Q: What surface does this 83-residue minibinder cover on its target, an HPt domain-containing protein from Eubacteriales?

Target sequence: MGLFEDLKQLDVDVDGGLKRIGGNEGLYKRLLNTFVKAMKAQQISPDFNTSDYEDVKEKAHAIKGTSGNLSITPVFEAYSQIMDLLRAEKPEEANEVLKKIIPVQDEIIACIEKYAE

Starting binder: DEREFIERAIENDPDLLREILIEEFARRYGESVPIEEYYVLFKESGGDRVFEVWVKAPSGIYILRFEVSEFVRLIRRVRRERQ

Folding the sequences together gives this model.
Amino acid sequence: MGLFEDLKQLDVDVDGGLKRIGGNEGLYKRLLNTFVKAMKAQQISPDFNTSDYEDVKEKAHAIKGTSGNLSITPVFEAYSQIMDLLRAEKPEEANEVLKKIIPVQDEIIACIEKYAE
Amino acid sequence: DEREFIERAIENDPDLLREILIEEFARRYGESVPIEEYYVLFKESGGDRVFEVWVKAPSGIYILRFEVSEFVRLIRRVRRERQ
């Protein structure tokens, strides 16, 4: 039927996200719409400059934080890994993780947008 | 009741919560963000009473946690400074 069933099939921890906000489904849906906006504003190109990536670190940190707060586990885990690799000065490896998560995060974004409004 | 005090203060002074959030965000994160919207959640577990504000900004969603008594003190401080 709805958004939450589809998100669970994409490995989003919907039950955990709802628990964090007292079971308020309407608020969770609004926060998911905010997540989509933030993802679009913080887009990181898989061709980012591996010699100058401070901006990428800032964007990855914001995505990690927001996805963690909403229990969007696949995105949170991938961007946690990206942050660790960037802090270790391994931007090429961070880019490999980024390339793998992009289709997954796009699928989650499309799912949320399907039910938007 | 401290929760009731907070609720009435926010209801009677809509700018009060926003002023506190701007200052506390800057103190905790070292930067200001444009606050687009926020949601208030009271949580109670055992003896701990927590006031959470979920802040929506262009860069994402942030959570500011306060002990209820801490937030009462912040309200009183802001009111004194306005006078």
């Amino acid at each position: 039927m709805g958004l939450f069933e589809d998100l669970k099939q994409l490995d989003v921890d919907v039950d955990g996200g709802l628990k964090r906000i007292g079971g308020n489904e309407g608020l969770y849906k609004r926060l998911l719409n905010t997540f989509v906006k933030a993802m679009k504003a913080q887009q990181i190109s898989p061709d980012f400059n591996t010699s100058d990536y401070e901006d990428v670190k800032e964007k990855a940190h914001a995505i990690k934080g927001t996805s963690g707060n909403l229990s969007i586990t696949p995105v949170f885990e991938a961007y946690s890994q990206i942050m660790d690799l960037l802090r270790a000065e391994k931007p090429e490896e961070a880019n490999e993780v980024l390339k793998k998560i992009i289709p997954v995060q796009d699928e989650i974004i499309a799912c949320i947008e399907k039910y938007a409004e | 009741d401290e929760r009731e005090f907070i609720e009435r203060a926010i209801e009677n002074d809509p700018d009060l919560l926003r002023e506190i959030l701007i200052e506390e965000f800057a103190r905790r994160y070292g930067e200001s963000v444009p606050i687009e919207e926020y949601y208030v959640l009271f949580k109670e577990s055992g003896g701990d009473r927590v006031f959470e504000v979920w802040v929506k900004a262009p860069s994402g969603i942030y959570i500011l946690r306060f002990e209820v008594s801490e937030f009462v003190r912040l309200i009183r401080r802001v009111r004194r400074e306005r006078q």

A: It covers a helical face, where the target's nonpolar I21, L27, L31 and L70 lie alongside polar T34, T66 and N69 and positively charged R20, R30 and K37. The binder lays three strands across it. All structures and binding changes here are computed predictions rather than measurements. Each variant is made from and compared with the template, meaning the best design so far.

Q: Describe the change in predicted affinity resulting from L41S+I61N.

A: It falls sharply. In the template, L41 on the first strand rests against target I21, while I61 on the third nestles among target L31, T34, T66 and L70. The variant has no reliable bound arrangement. Putting polar side chains at these largely hydrophobic contacts is the likely cause, though the two effects cannot be separated.

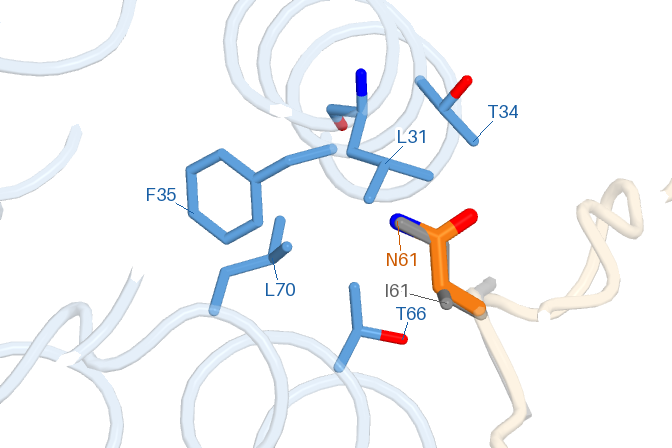
I61N is overlaid on the template's pose near target L31, T34, T66 and L70, with the old side chain gray, the new one orange and target residues blue. In every panel, a dashed line is a polar contact in that particular model; the description keeps to bonds found in a majority of the models.

Q: What does G46K+K56E do to predicted affinity for the target?

A: It raises it, and this variant becomes the template. Loop position 46 makes no lasting contact either way. On the second strand, E56 keeps lysine's hydrogen bond and packing with target T34, adding a salt bridge to R30 and packing against L31, which binder Y39 gives up. Those gains plausibly explain the result, although G46K may contribute.

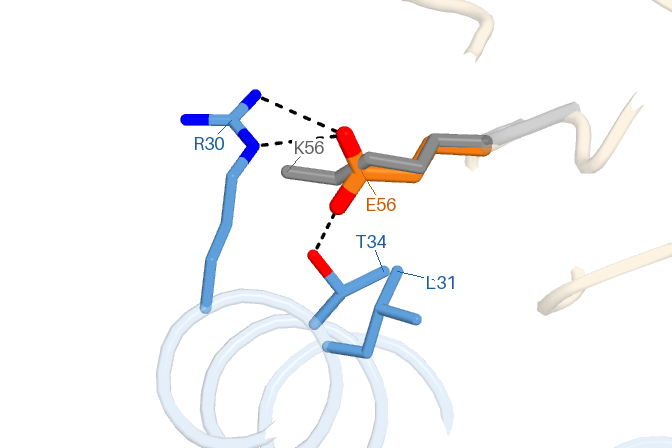
K56E is shown with target R30, L31 and T34.

Q: If I63R were made, would predicted binding suffer?

A: No, it would hold about steady, and the template stays. This third-strand position trades packing against target N69 for a hydrogen bond to it, but brings a positive charge near target R20. Binder Y39 also loses its packing against target R30. The gain and costs may roughly cancel.

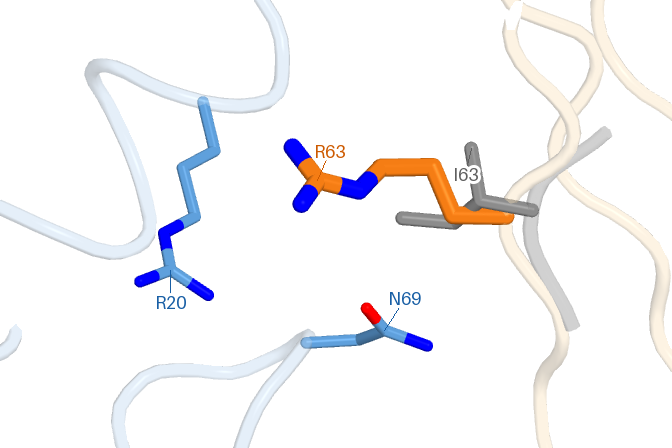
I63R is shown with target R20 and N69.

Q: How does predicted affinity change with E56N?

A: It falls steeply, so E56 stays. Asparagine preserves the contacts with target T34 but loses the R30 salt bridge and L31 packing. Binder Y39 regains target L31 and the S59 backbone hydrogen-bonds to target Q42, yet these apparently cannot make up for the shorter, neutral side chain.

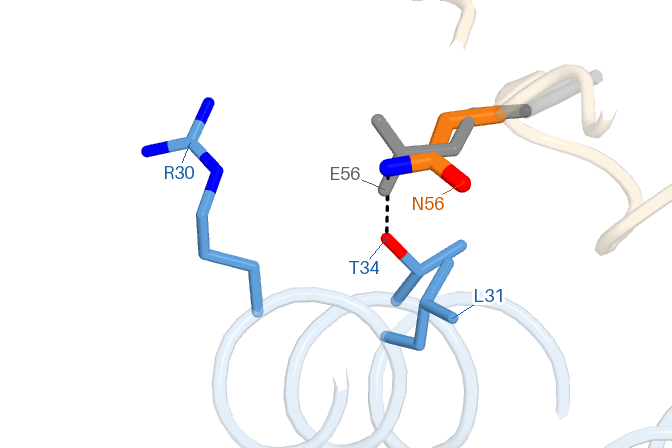
E56N appears beside target R30, L31 and T34.

Q: What does E56Y do to modelled affinity?

A: It reduces it greatly, and the template is unchanged. Glutamate's salt bridge to target R30 is no longer possible, and the binder cannot be placed with confidence. A rigid aromatic ring may fit poorly beside target L31 and T34.

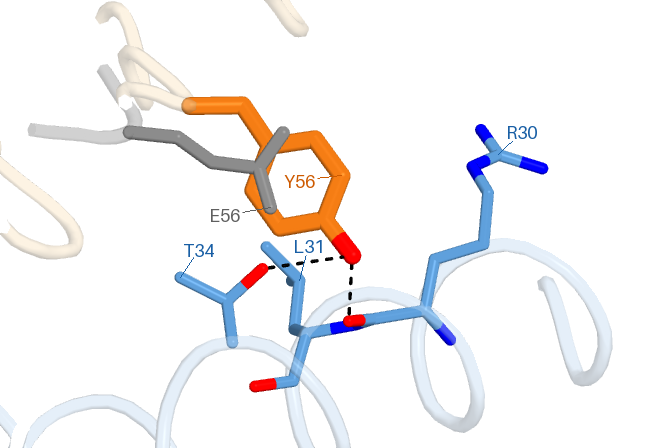
E56Y is shown with target R30, L31 and T34.

Q: With E31R+L41I+E56L, would predicted binding suffer?

A: No, it would improve, and all three substitutions enter the template. The binder's loop residue 31 has no stable target contact before or after, and I41 meets target I21 as leucine does. L56 gives up the salt bridge and hydrogen bond but still lies against target L31 and T34, while the binder's S59 backbone gains a hydrogen bond to target Q42. Nonpolar packing at 56 may matter more than charge, but this variant does not isolate it.

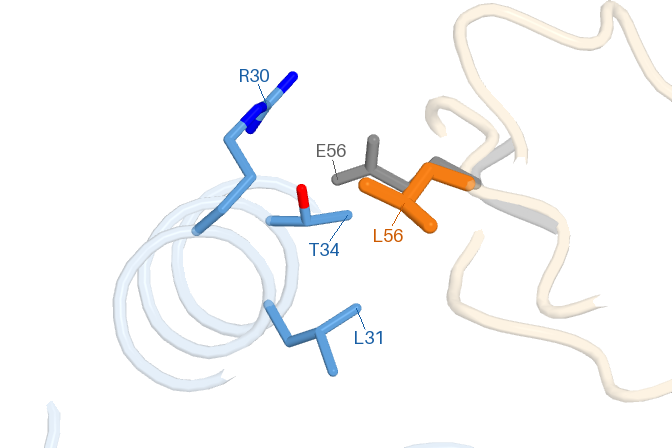
E56L appears with target R30, L31 and T34.

Q: Describe the change in predicted affinity from E37Y+E52R.

A: It drops a long way, and neither substitution is kept. Binder E37, on the first strand, forms a salt bridge with target R30, which tyrosine only brushes. On the second strand, E52 grazes target R20, whereas R52 has no settled contact. Binder K43 also loses its hydrogen bond to the R20 backbone. Removing two acids and adding a base probably suits this positive surface poorly.

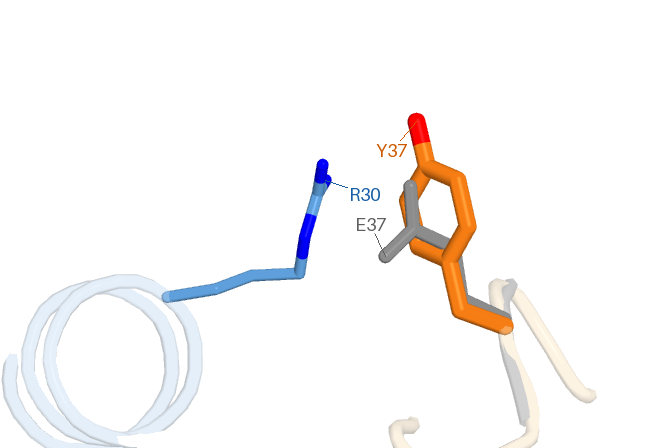
E37Y is shown beside target R30.

Q: What does P58W do to expected affinity?

A: It reduces it, so proline stays. This loop residue lightly touches target K37, A38 and A41, and tryptophan settles against A41. That contact does not explain the loss; proline may help hold the loop's shape.

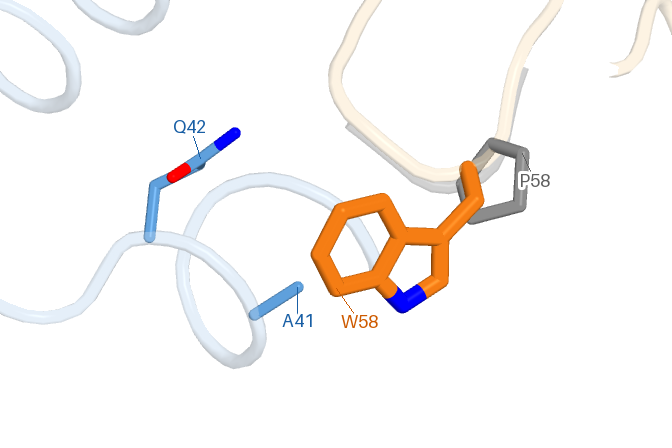
P58W is shown with target A41 and Q42.

Q: If L56E+G60L were made, would predicted binding suffer?

A: Yes, severely, and the template stands. Binder L56 normally lies against target L31 and T34, and G60, on the third strand, skims target T34, A38 and T66. The variant has no dependable pose. Leucine may not fit where glycine sits so near the target, though the change at 56 could also contribute.

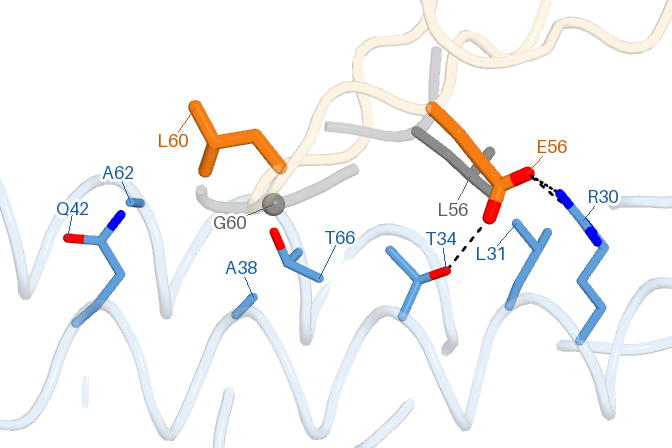
L56E+G60L is shown with target residues including R30, L31, T34, A38 and T66.

Q: How does predicted affinity respond to E37Q+Y39D+G60S?

A: It falls, and none of these is kept. On the first strand, Q37 has a hydrogen bond to target R30 in place of a salt bridge, while D39 forms its own bridge to R30 and still contacts target L27. S60 only grazes target T34. Nearby, binder L56 loses its packing against T34, and the S59 and I61 backbones lose hydrogen bonds to target Q42 and T66. Serine may be nudging the strand away, but the blame cannot be assigned to one substitution.

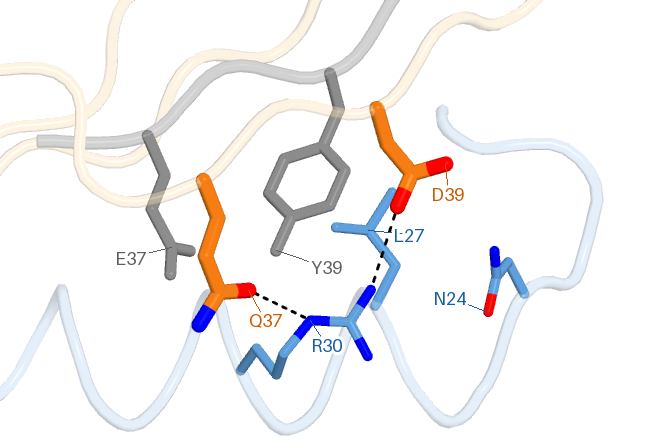
Y39D and E37Q appear with target N24, L27 and R30.

Q: What does I61V do to predicted affinity?

A: It raises it, and V61 joins the template. Valine touches the same target residues, L31, T34, T66 and L70, and keeps the backbone hydrogen bonds to T66 and N69. The contacts therefore do not explain the gain. Both side chains are beta-branched and suit a strand, and the smaller may simply fit more comfortably.

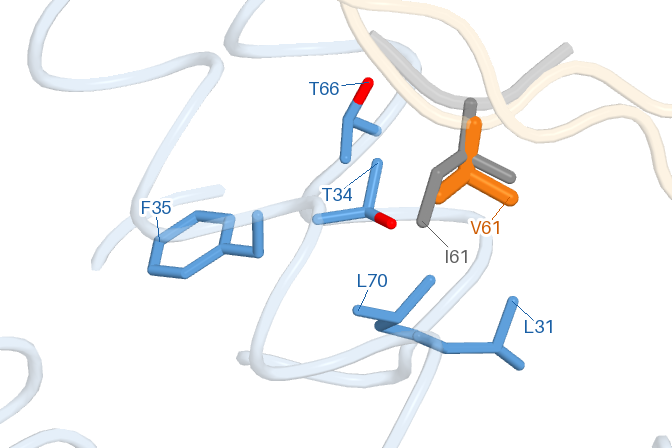
I61V is shown among target L31, T34, F35, T66 and L70.

Q: Would modelled binding suffer with F42H+L56E+I63V?

A: Yes, it would, so the template is retained. First-strand position 42 has no persistent target contact, and V63 still rests against target N69. E56 restores the salt bridge to target R30 and the hydrogen bond to T34, but binder V61 loses its packing against target L70. The added polar contacts seem insufficient to offset the combination's costs.

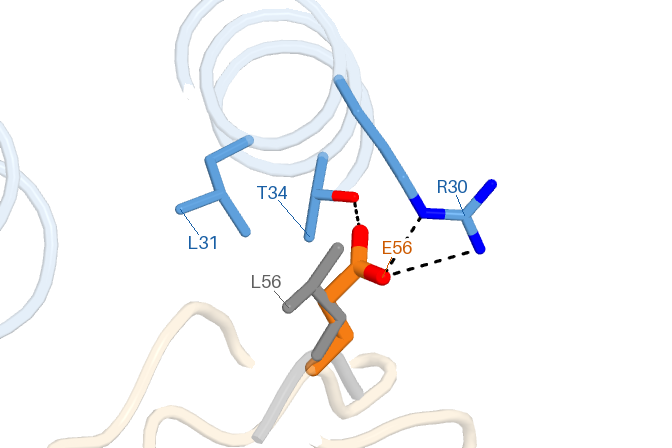
L56E is shown with target R30, L31 and T34.

Q: Describe the change in predicted affinity resulting from E36T+E52H.

A: It falls, and the variant is set aside. Binder E36, on the first strand, forms a salt bridge with target K37, and E52 lightly touches target R20. Neither replacement holds a target contact. The lost bridge is a plausible cause, as is the general reduction in negative charge.

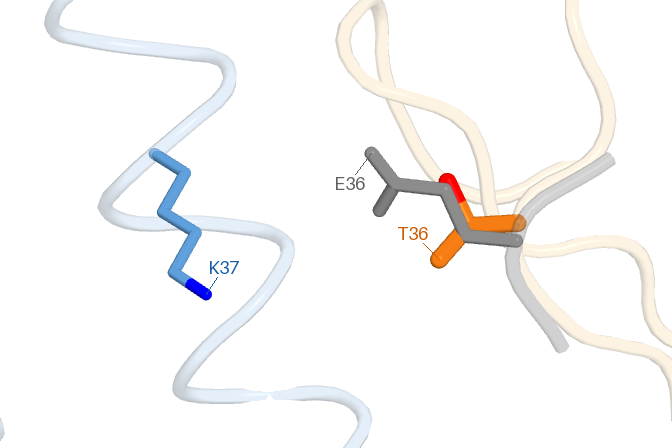
E36T appears beside target K37.

Q: What does E36Q+E52D+G60R do to computed affinity?

A: It reduces it drastically, and nothing carries forward. No trustworthy bound structure emerges. Glutamine cannot keep the salt bridge to target K37, aspartate shortens the acid near target R20, and arginine adds bulk and charge where glycine skirts target T34, A38 and T66. Crowding at 60 is plausible but not isolated.

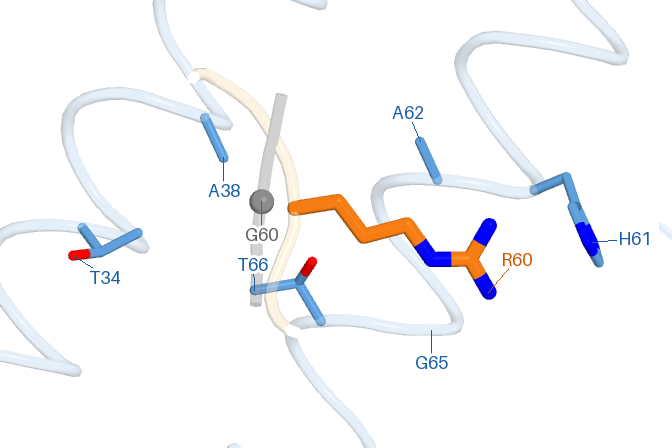
G60R is shown with target residues including T34, A38, A62 and T66.

Q: If E37Q+V61F were made, would predicted binding suffer?

A: Yes, badly, so the template holds. The variant's placement is uncertain. In the current template, E37 only brushes target R30, whereas V61 sits among target L31, T34, T66 and L70. An oversized phenylalanine is therefore the likelier cause, although E37Q may add to the loss.

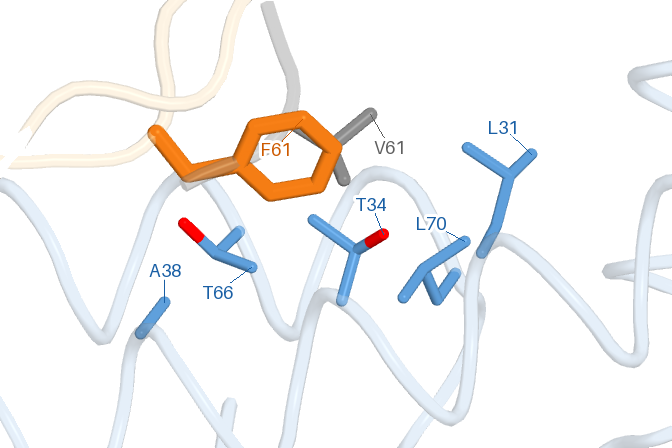
V61F appears among target L31, T34, A38, T66 and L70.

Q: How does predicted affinity change with W54F+L56E?

A: It falls sharply, and neither is adopted. Binder W54, on the second strand, spans target R20, I21, L31 and N69, while the smaller phenylalanine reaches only R20 and I21. E56 adds its polar contacts with target R30 and T34, and binder I63 now leans on target R20, but these apparently do not replace the lost coverage.

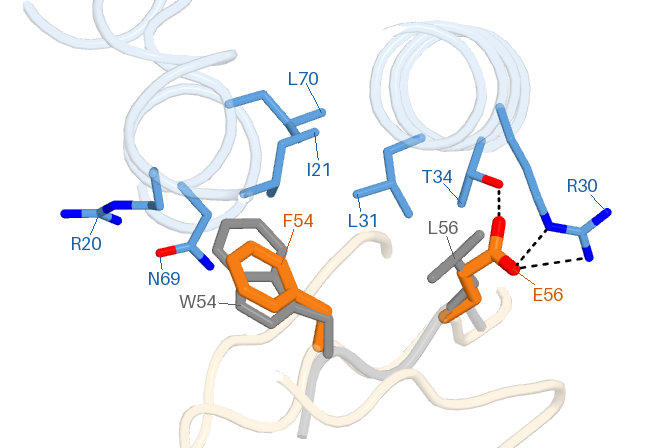
W54F+L56E is shown with target residues including R20, I21, R30, L31, T34 and N69.

Q: What does L56E alone do to predicted affinity?

A: It reduces it, so leucine stays. Glutamate still contacts target L31 and T34, and adds packing and a salt bridge with R30 and a hydrogen bond to T34. Stripping water from its charge may cost more than those contacts return. This isolates a preference for leucine, and the larger drop with W54F+L56E suggests that losing tryptophan carries its own penalty.

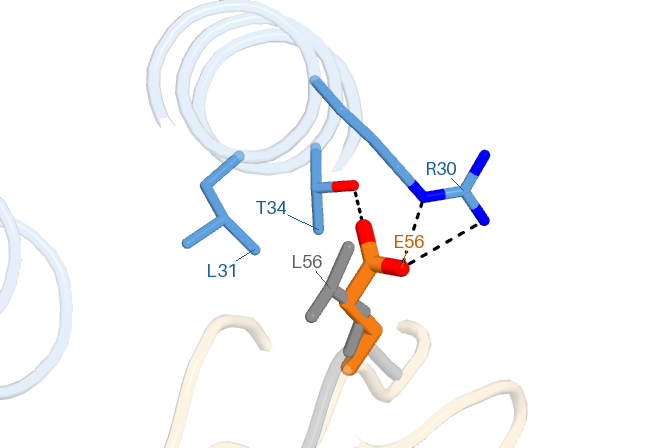
L56E appears beside target R30, L31 and T34.

Q: With F25Y+F42H, would predicted binding suffer?

A: Yes, it would, and both phenylalanines stay. Neither position 25, in the binder's second helix, nor 42 engages the target steadily before or after, so the contacts offer no explanation. More polar rings might disturb the binder's own packing.

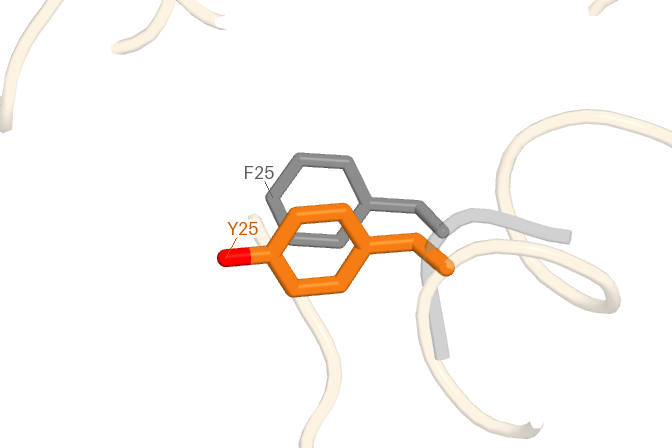
F25Y is shown with no target residue near enough to draw.

Q: Describe the change in predicted affinity from R28L+S59T+I63V.

A: It holds about steady, and the template remains. Binder position 28, in the second helix, makes no lasting target contact. In the loop, T59 keeps the backbone hydrogen bond to target Q42 and adds packing against it, while V63 preserves the contact with target N69. The interface appears to tolerate these conservative changes.

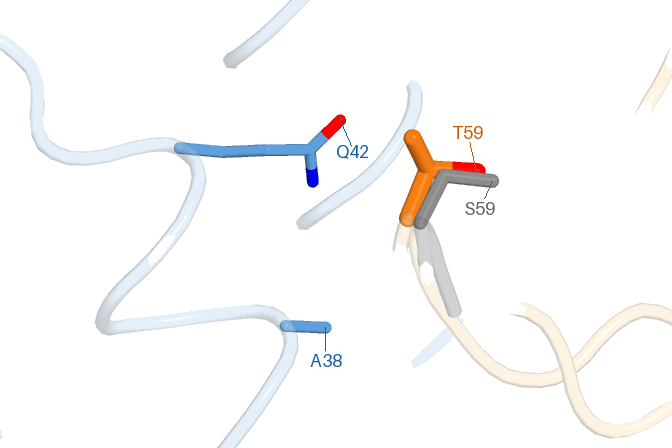
S59T is shown with target A38 and Q42.

Q: Which design comes out best overall?

A: The template carrying E31R+L41I+G46K+K56L+I61V relative to the start. Its predicted binding is far better than the starting design's, and its interface is modelled with confidence.

Final binder: DEREFIERAIENDPDLLREILIEEFARRYGRSVPIEEYYVIFKESKGDRVFEVWVLAPSGVYILRFEVSEFVRLIRRVRRERQ

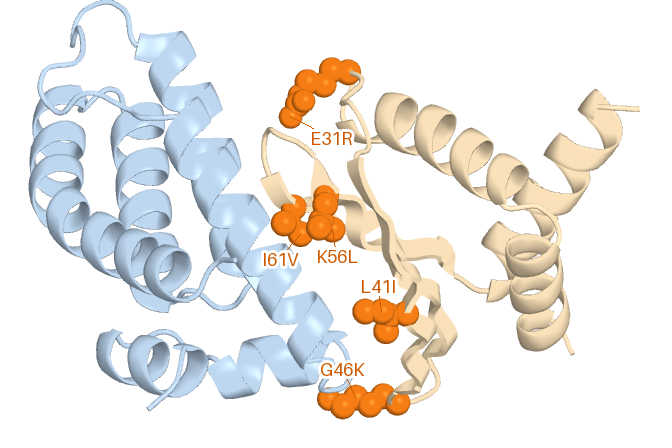
The whole final complex has the target in pale blue and the binder in pale orange, with side chains that differ from the start as orange spheres.

Q: What does this target want from a binder?

A: The predictions favor a closely fitted hydrophobic center over target L31 and T34, carried by binder positions 54, 56 and 61. Tryptophan gives broad coverage at 54. At 56, leucine beats glutamate, which in turn does far better than asparagine or tyrosine. At 61, valine beats isoleucine, with the backbone hydrogen-bonded to target T66 and N69.

Around that center, the favored design sets aliphatic I41 against target I21 and Y39 against target L27 and R30. Binder K43 hydrogen-bonds to the target's R20 backbone, and the S59 backbone to target Q42. Position 63 is comparatively tolerant. Acids at binder 36, 37 and 52 appear to suit the target's positive K37, R30 and R20, though that evidence comes from combined substitutions.

The predictions disfavor tryptophan in place of P58 and, again from combinations, any side chain at G60, asparagine or phenylalanine at 61, and more polar rings at 25 and 42. They also caution against trading well-fitted nonpolar packing at the center for an extra salt bridge.